# Editing a nanobody against a Segatella pyrophosphokinase

The starting design was a 117-residue nanobody directed at 2-amino-4-hydroxy-6-hydroxymethyldihydropteridine pyrophosphokinase from Segatella. All structures and binding outcomes here were computed, and none was measured experimentally.

Target sequence: MSNSVKIILSIGSNVNQMENVLYAKSLLKCLLDNIHFTEMIWTEPIGIVSDKYVNCMAEAMTAMHLDKLQFELKKIEQLCGRQPEDKERGTVHMDIDILKYGDKRLHLKDWERPYVKQLMVLL

Starting nanobody: QVQLQESGGGLVQPGGSLRLSCAASGSTSTPHAMGWYRQAPGKQRELVAAITNTGITFYADSVKGRFTISRDNAKNTVYLQMNSLKPEDTAVYYCTAGYRDLPRLYWGQGTQVTVSS

Residues are numbered sequentially along each chain, without an antibody numbering scheme.

The nanobody lay across two helical stretches of the target. From CDR2, Phe58 packed against target Leu27, Cys30, Leu31, Ile76 and Leu79, while Ile56 and Thr57 met target Lys75. Framework residues Tyr37 and Leu47 rested along the helix bearing target Tyr23, Ser26 and Leu27. His32 in CDR1 hydrogen-bonded to the backbone of target Leu79. CDR3 reached target Asn16, Glu19 and Tyr23, and its Arg100 formed a salt bridge with target Asp86.

Each step was made on the best design so far, called the template, and compared with it.

## Step 1: T57S/G98R

With T57S in CDR2 and G98R in CDR3, the modelled interaction became much stronger. Ser57 kept the backbone hydrogen bond to target Lys75. Gly98 had made no steady contact, whereas Arg98 hydrogen-bonded to target Asn20 and packed on Tyr23. Nearby, the binder's Leu105 lost a backbone bond to target Glu19. Arginine can lay its long side chain against a ring while donating hydrogen bonds, a plausible source of the gain, although this step did not separate the edits. Both entered the template.

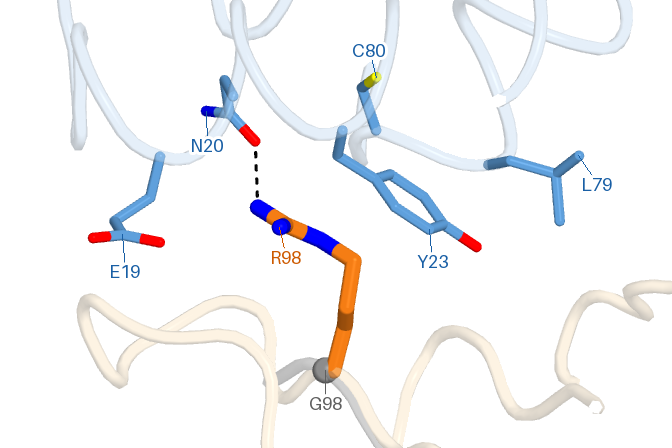
G98R beside target Asn20 and Tyr23, with the old side chain in gray, the new one in orange and target residues in blue. These views use one predicted model apiece and draw its polar contacts as dashes; a bond that most other predictions lack is treated as absent in the text.

## Step 2: T52H

T52H, in CDR2, came out behind in the prediction. Histidine packed on target Gln78 and Leu79 as threonine had, but the binder's Phe58 lost contact with target Cys30, and its Leu105 with target Tyr23. The larger ring may have shifted how the nanobody sat. Thr52 stayed.

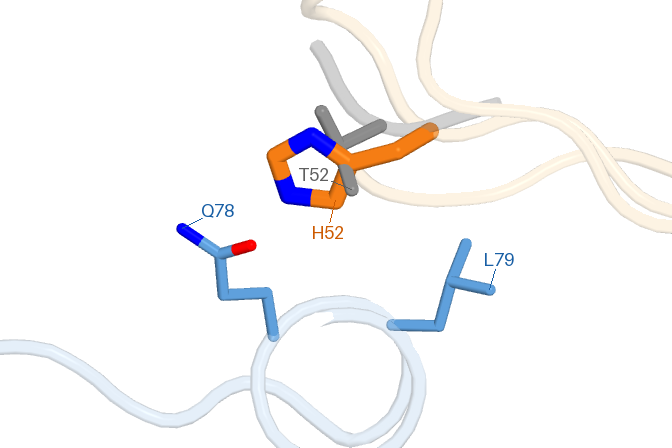
T52H with target Gln78 and Leu79.

## Step 3: H32Y

The CDR1 edit H32Y brought a predicted loss. In the template, His32 hydrogen-bonded to the backbone of target Leu79 and Gly81. Tyrosine bonded to that of Cys80 instead, and the binder's Arg100 lost its salt bridge. Histidine's shorter reach probably suited this helix end better, and it was retained.

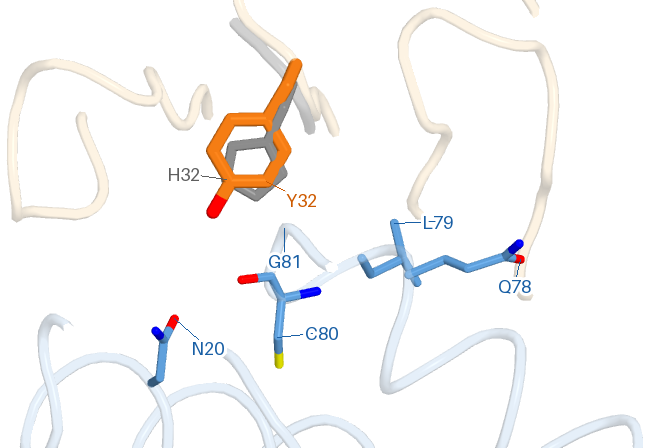
H32Y near target Leu79, Cys80 and Gly81.

## Step 4: F58R

F58R was far inferior by the score and was discarded. Phe58 had covered a largely nonpolar patch on the target, and with arginine the complex could not be placed with confidence. Burying a charge among leucines and isoleucine was the likely difficulty.

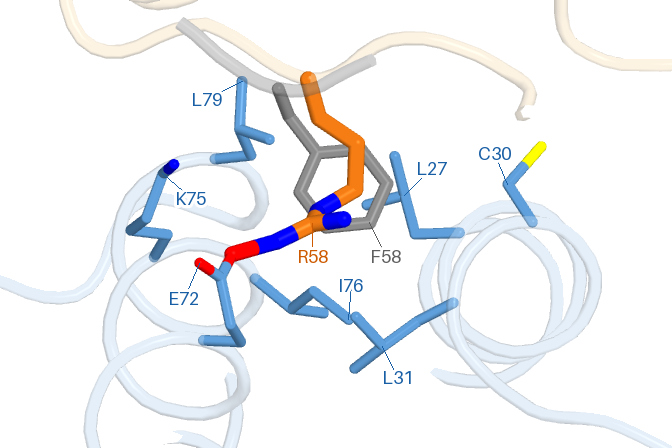
F58R with target Leu27, Cys30, Leu31, Ile76 and Leu79.

## Step 5: Y59L

The prediction was essentially unchanged by Y59L, in CDR2. Tyrosine had only grazed target Cys30, and leucine made no lasting contact, so there seemed to be little direct interaction to lose. The template kept Tyr59.

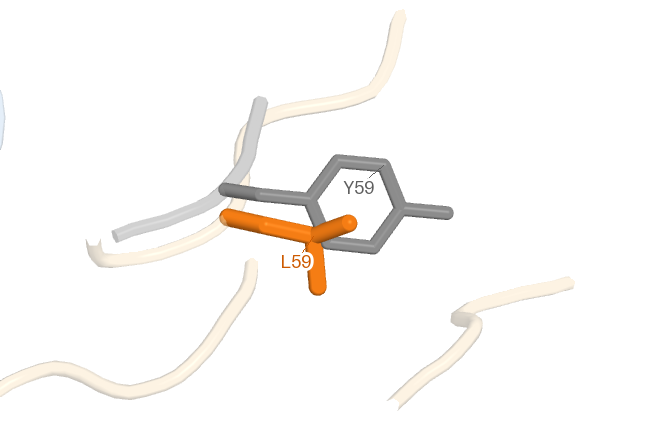
Y59L, with no target residue close enough to be drawn.

## Step 6: F58N

F58N made the modelled interaction much weaker. Of phenylalanine's broad packing, asparagine preserved only the contact with target Leu27. The binder's Asp61 also came near the like-charged target Asp33. A short polar amide presumably covered the hydrophobic patch poorly, and the edit was dropped.

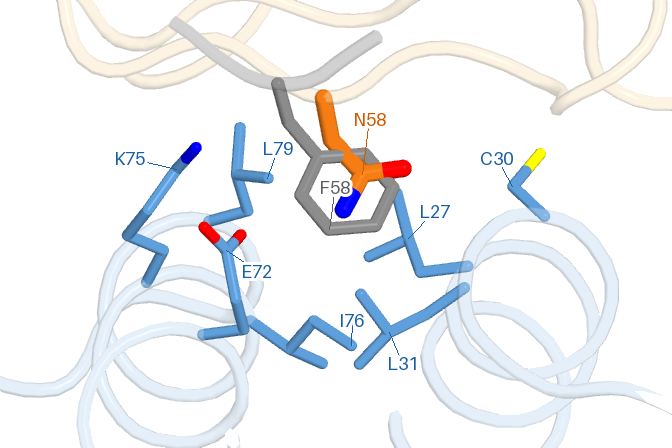
F58N with target Leu27, Cys30, Leu31, Ile76 and Leu79.

## Step 7: A33K

A large predicted loss followed A33K, in CDR1. Alanine had lightly touched target Tyr23 and Leu79, while the lysine variant had no reliable bound arrangement. The space between those residues may have been too tight and nonpolar for a long, charged side chain. Ala33 remained.

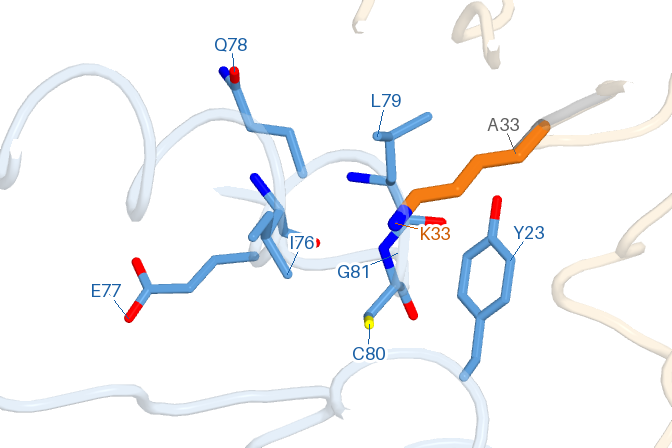
A33K laid onto the earlier design's pose, near target Tyr23 and Leu79.

## Step 8: R98P/R104H

The CDR3 pair R98P/R104H fell far behind in the prediction and was not kept. Pro98 still packed on target Tyr23 but could not hydrogen-bond to Asn20. His104, like the arginine before it, only brushed target Glu19. The missing bond and proline's constraint on the loop were plausible causes, though either edit could have contributed.

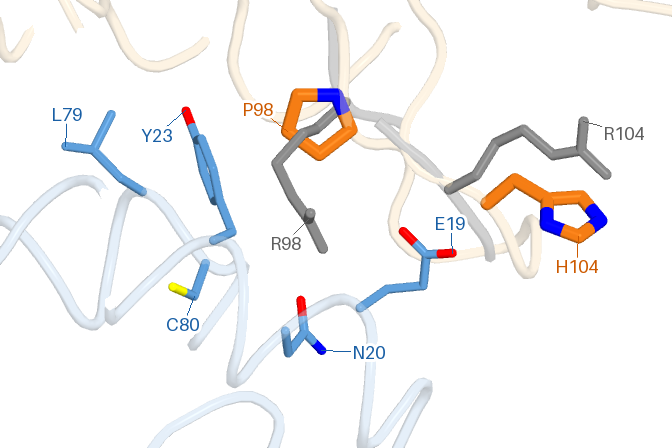
R98P/R104H with target Glu19, Asn20 and Tyr23.

## Step 9: I51L

I51L, in CDR2, was inferior by the score. Both isomers made only marginal contact with target Leu79, while packing on target Gln78 passed from the binder's Thr52 to Ile56. Position 51 usually faces into a nanobody's core, so the change in branching may have disturbed the support for CDR2. Ile51 stayed.

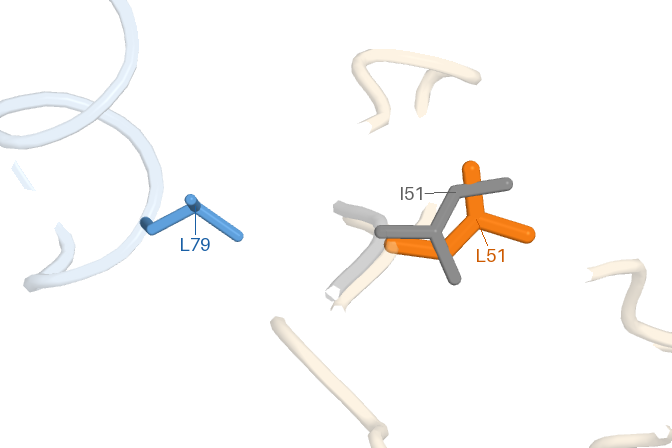
I51L near target Leu79.

## Step 10: F58L

F58L produced a predicted gain and joined the template. Leucine packed on target Leu27 and Leu79, a smaller footprint than phenylalanine's, so the extent of contact did not explain the result. Unlike arginine and asparagine, leucine kept the position hydrophobic, and its branched shape may have fitted between the helices more comfortably than a flat ring.

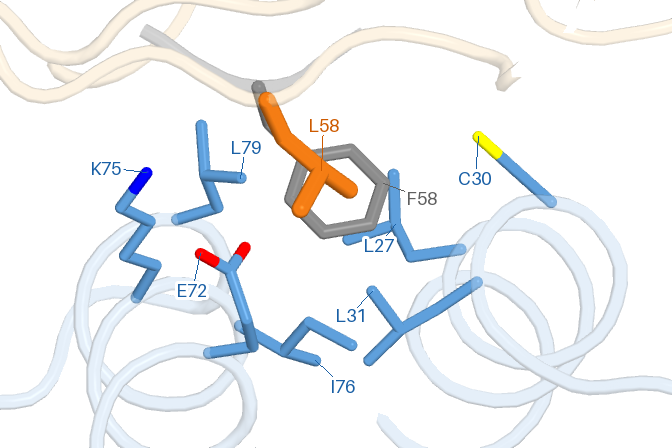
F58L with target Leu27, Leu79 and neighboring residues.

## Step 11: R98S

The modelled interaction weakened with R98S. Serine lost both the hydrogen bond to target Asn20 and the packing on Tyr23, apparently being too short to reach either. This single edit showed that Arg98 contributed to the predicted binding, and arginine was retained.

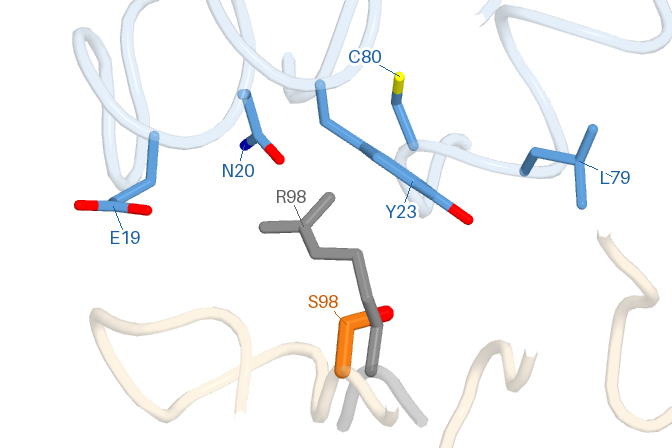
R98S with target Asn20 and Tyr23.

## Step 12: I56K/R98L

Together, I56K and R98L gave a large predicted loss. In CDR2, Lys56 kept isoleucine's packing on target Lys75 and Gln78 and added a hydrogen bond to Gln78. Leu98 packed on target Tyr23 and Cys80 but made no bond to Asn20, and the binder's His32 lost its bond to target Gly81. Nonpolar bulk at 98 may have been a poor substitute for arginine, or lysine may have been unwelcome beside target Lys75. The effects could not be separated, and neither edit was kept.

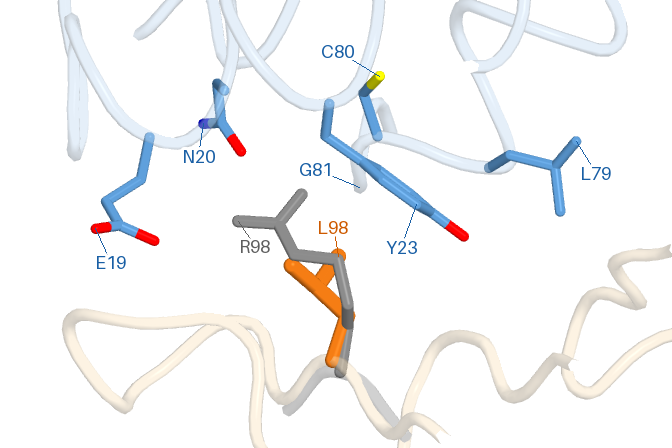
R98L with target Asn20, Tyr23 and Cys80.

## Step 13: R100H

R100H left the prediction about level. Histidine still packed on target Gln83 but gave up the salt bridge with Asp86 and the hydrogen bond to the Gly81 backbone. It also removed a positive charge near target Arg89, and the binder's Arg98 gained a bond to the target Cys80 backbone. These changes may have offset one another. Arg100 stayed in the template.

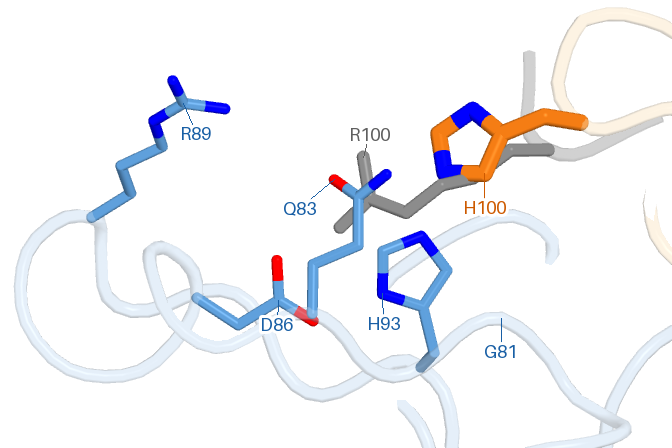
R100H with target Gly81, Gln83, Asp86 and Arg89.

## Step 14: L58H/R98S

L58H/R98S was far inferior by the score and was set aside. His58 hydrogen-bonded to the backbone of target Leu27 and touched more of the hydrophobic patch than leucine had, while Ser98 again made no steady contact. The loss exceeded that from R98S alone, suggesting that a polar ring at 58 carried a cost despite its added contacts.

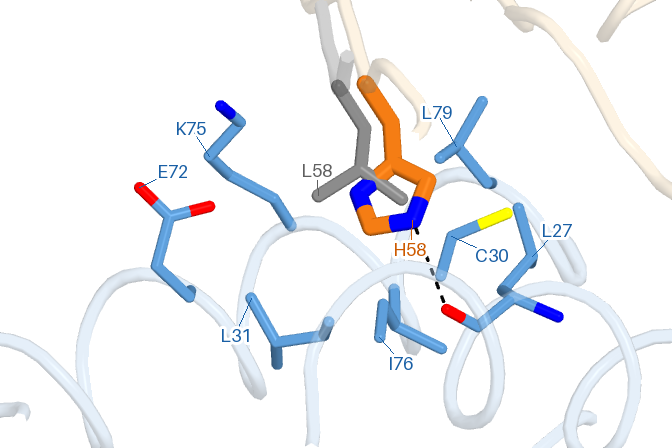
L58H with target Leu27, Cys30, Leu31, Ile76 and Leu79.

## Step 15: A33P

With A33P, the design came out behind in the prediction. Proline packed on target Tyr23, which alanine had only skimmed, but the binder's His32 and Arg100 both lost their hydrogen bonds to the target Gly81 backbone. Stiffening CDR1 may have displaced these groups. Alanine was kept.

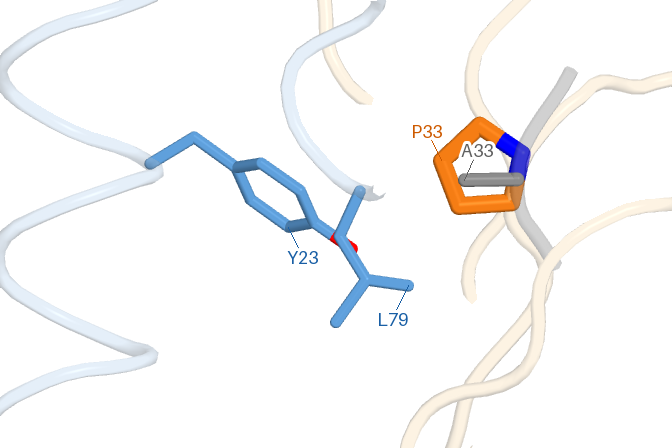
A33P with target Tyr23 and Leu79.

## Step 16: I51Y

I51Y led to a much weaker modelled interaction and was rejected. Tyrosine, like isoleucine, scarcely met target Leu79, so the contacts offered no explanation. As with leucine here, a poorer fit within the nanobody was possible, made worse by the bulky ring.

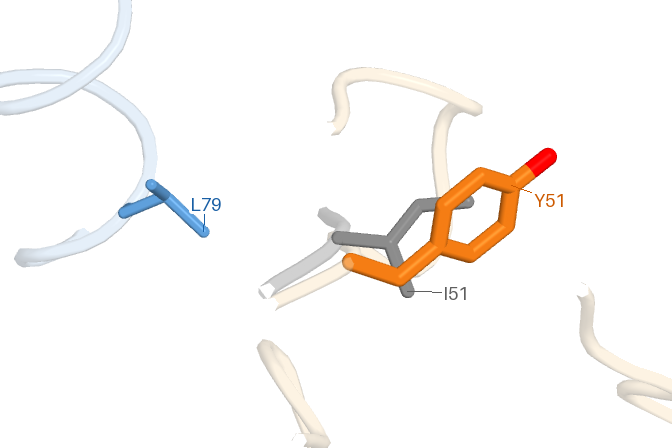
I51Y near target Leu79.

## Step 17: Y59K

Y59K came out ahead in the prediction and was carried forward. Lysine made the same faint contact with target Cys30 as tyrosine, leaving the gain unexplained by contacts. Since leucine had made no difference here, lysine's charge or polarity may have mattered more than removal of the ring.

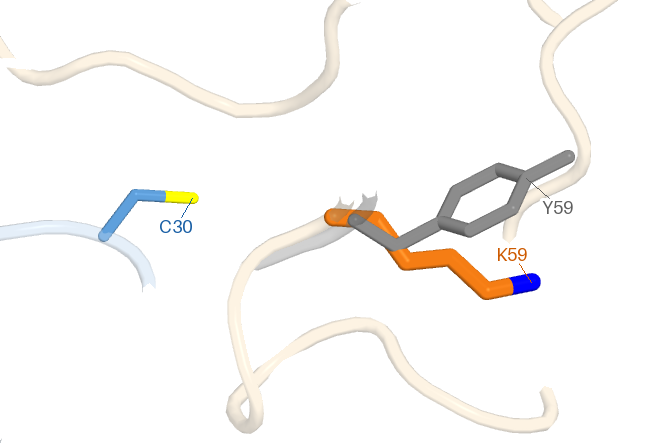
Y59K near target Cys30.

## Step 18: L58H/R104S

A predicted loss accompanied L58H/R104S. In this template, Leu58 packed on target Cys30, Leu31 and Ile76. Histidine added packing on Leu27 and Leu79 and a bond to the Leu27 backbone, while Ser104 gained a backbone hydrogen bond to target Glu19. The outcome was again consistent with a cost for burying a polar ring, although the removal of Arg104 may also have counted. Both edits were dropped.

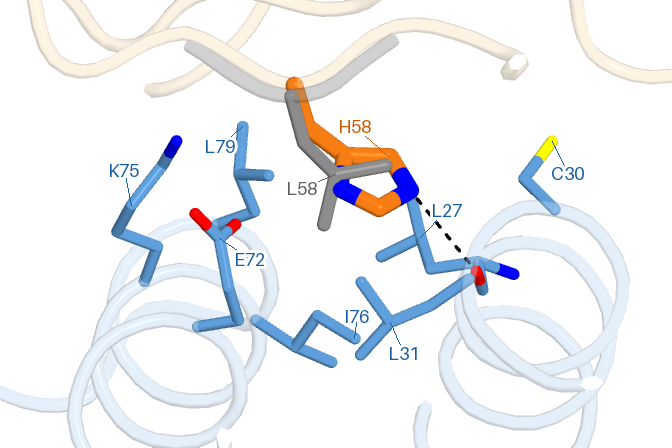
L58H with target Leu27, Cys30, Leu31, Ile76 and Leu79.

## Step 19: P103N

P103N, in CDR3, made no appreciable difference to the prediction. Proline had lain just within reach of target Asn16 and Glu19, whereas asparagine packed on Asn16 and hydrogen-bonded to it. Such a peripheral bond may have been worth little more than the bonds to water it replaced. Pro103 stayed.

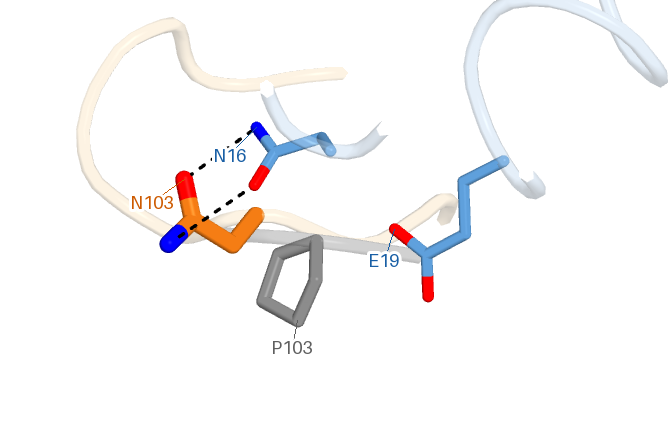
P103N with target Asn16 and Glu19.

## The final design

The best design was the template established in step 17, carrying T57S/F58L/Y59K/G98R. It came out far ahead of the start in the prediction, and its interface was modelled with confidence.

Final nanobody: QVQLQESGGGLVQPGGSLRLSCAASGSTSTPHAMGWYRQAPGKQRELVAAITNTGISLKADSVKGRFTISRDNAKNTVYLQMNSLKPEDTAVYYCTARYRDLPRLYWGQGTQVTVSS

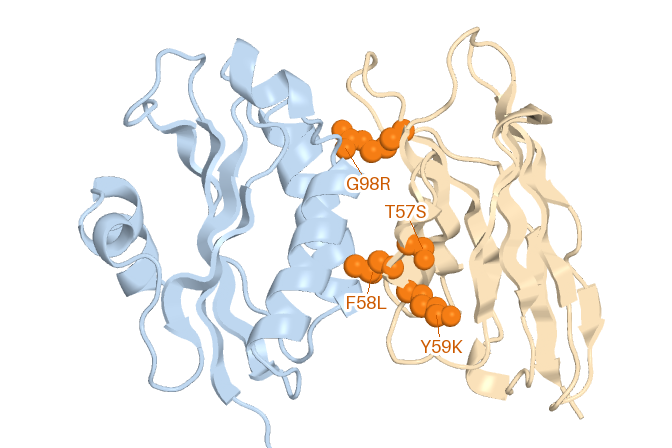
The whole final complex, with the target in pale blue, the binder in pale orange and side chains that differ from the start as orange spheres.

## What this target wants from a binder

The predictions favored a hydrophobic side chain at binder position 58, facing target Leu27, Cys30, Leu31, Ile76 and Leu79. Leucine did best, followed by phenylalanine, and every variant with a polar or charged residue there fell behind. At position 98 they favored arginine, which both packed on target Tyr23 and hydrogen-bonded to Asn20.

Around target Leu79 and Gly81, the preference was for the binder's existing shapes: His32 to bond with the target backbone, a small Ala33, a compact Thr52 and Ile51 behind them. Lysine was favored at binder position 59 for reasons the contacts did not reveal. Ser57 was never tested alone, and positions 100 and 103 each tolerated a substitution.

The predictions argued against burying polar groups in the hydrophobic patch, enlarging binder residues 32, 33, 51 or 52, and shortening Arg98. Extra contacts or hydrogen bonds did not by themselves bring a predicted gain.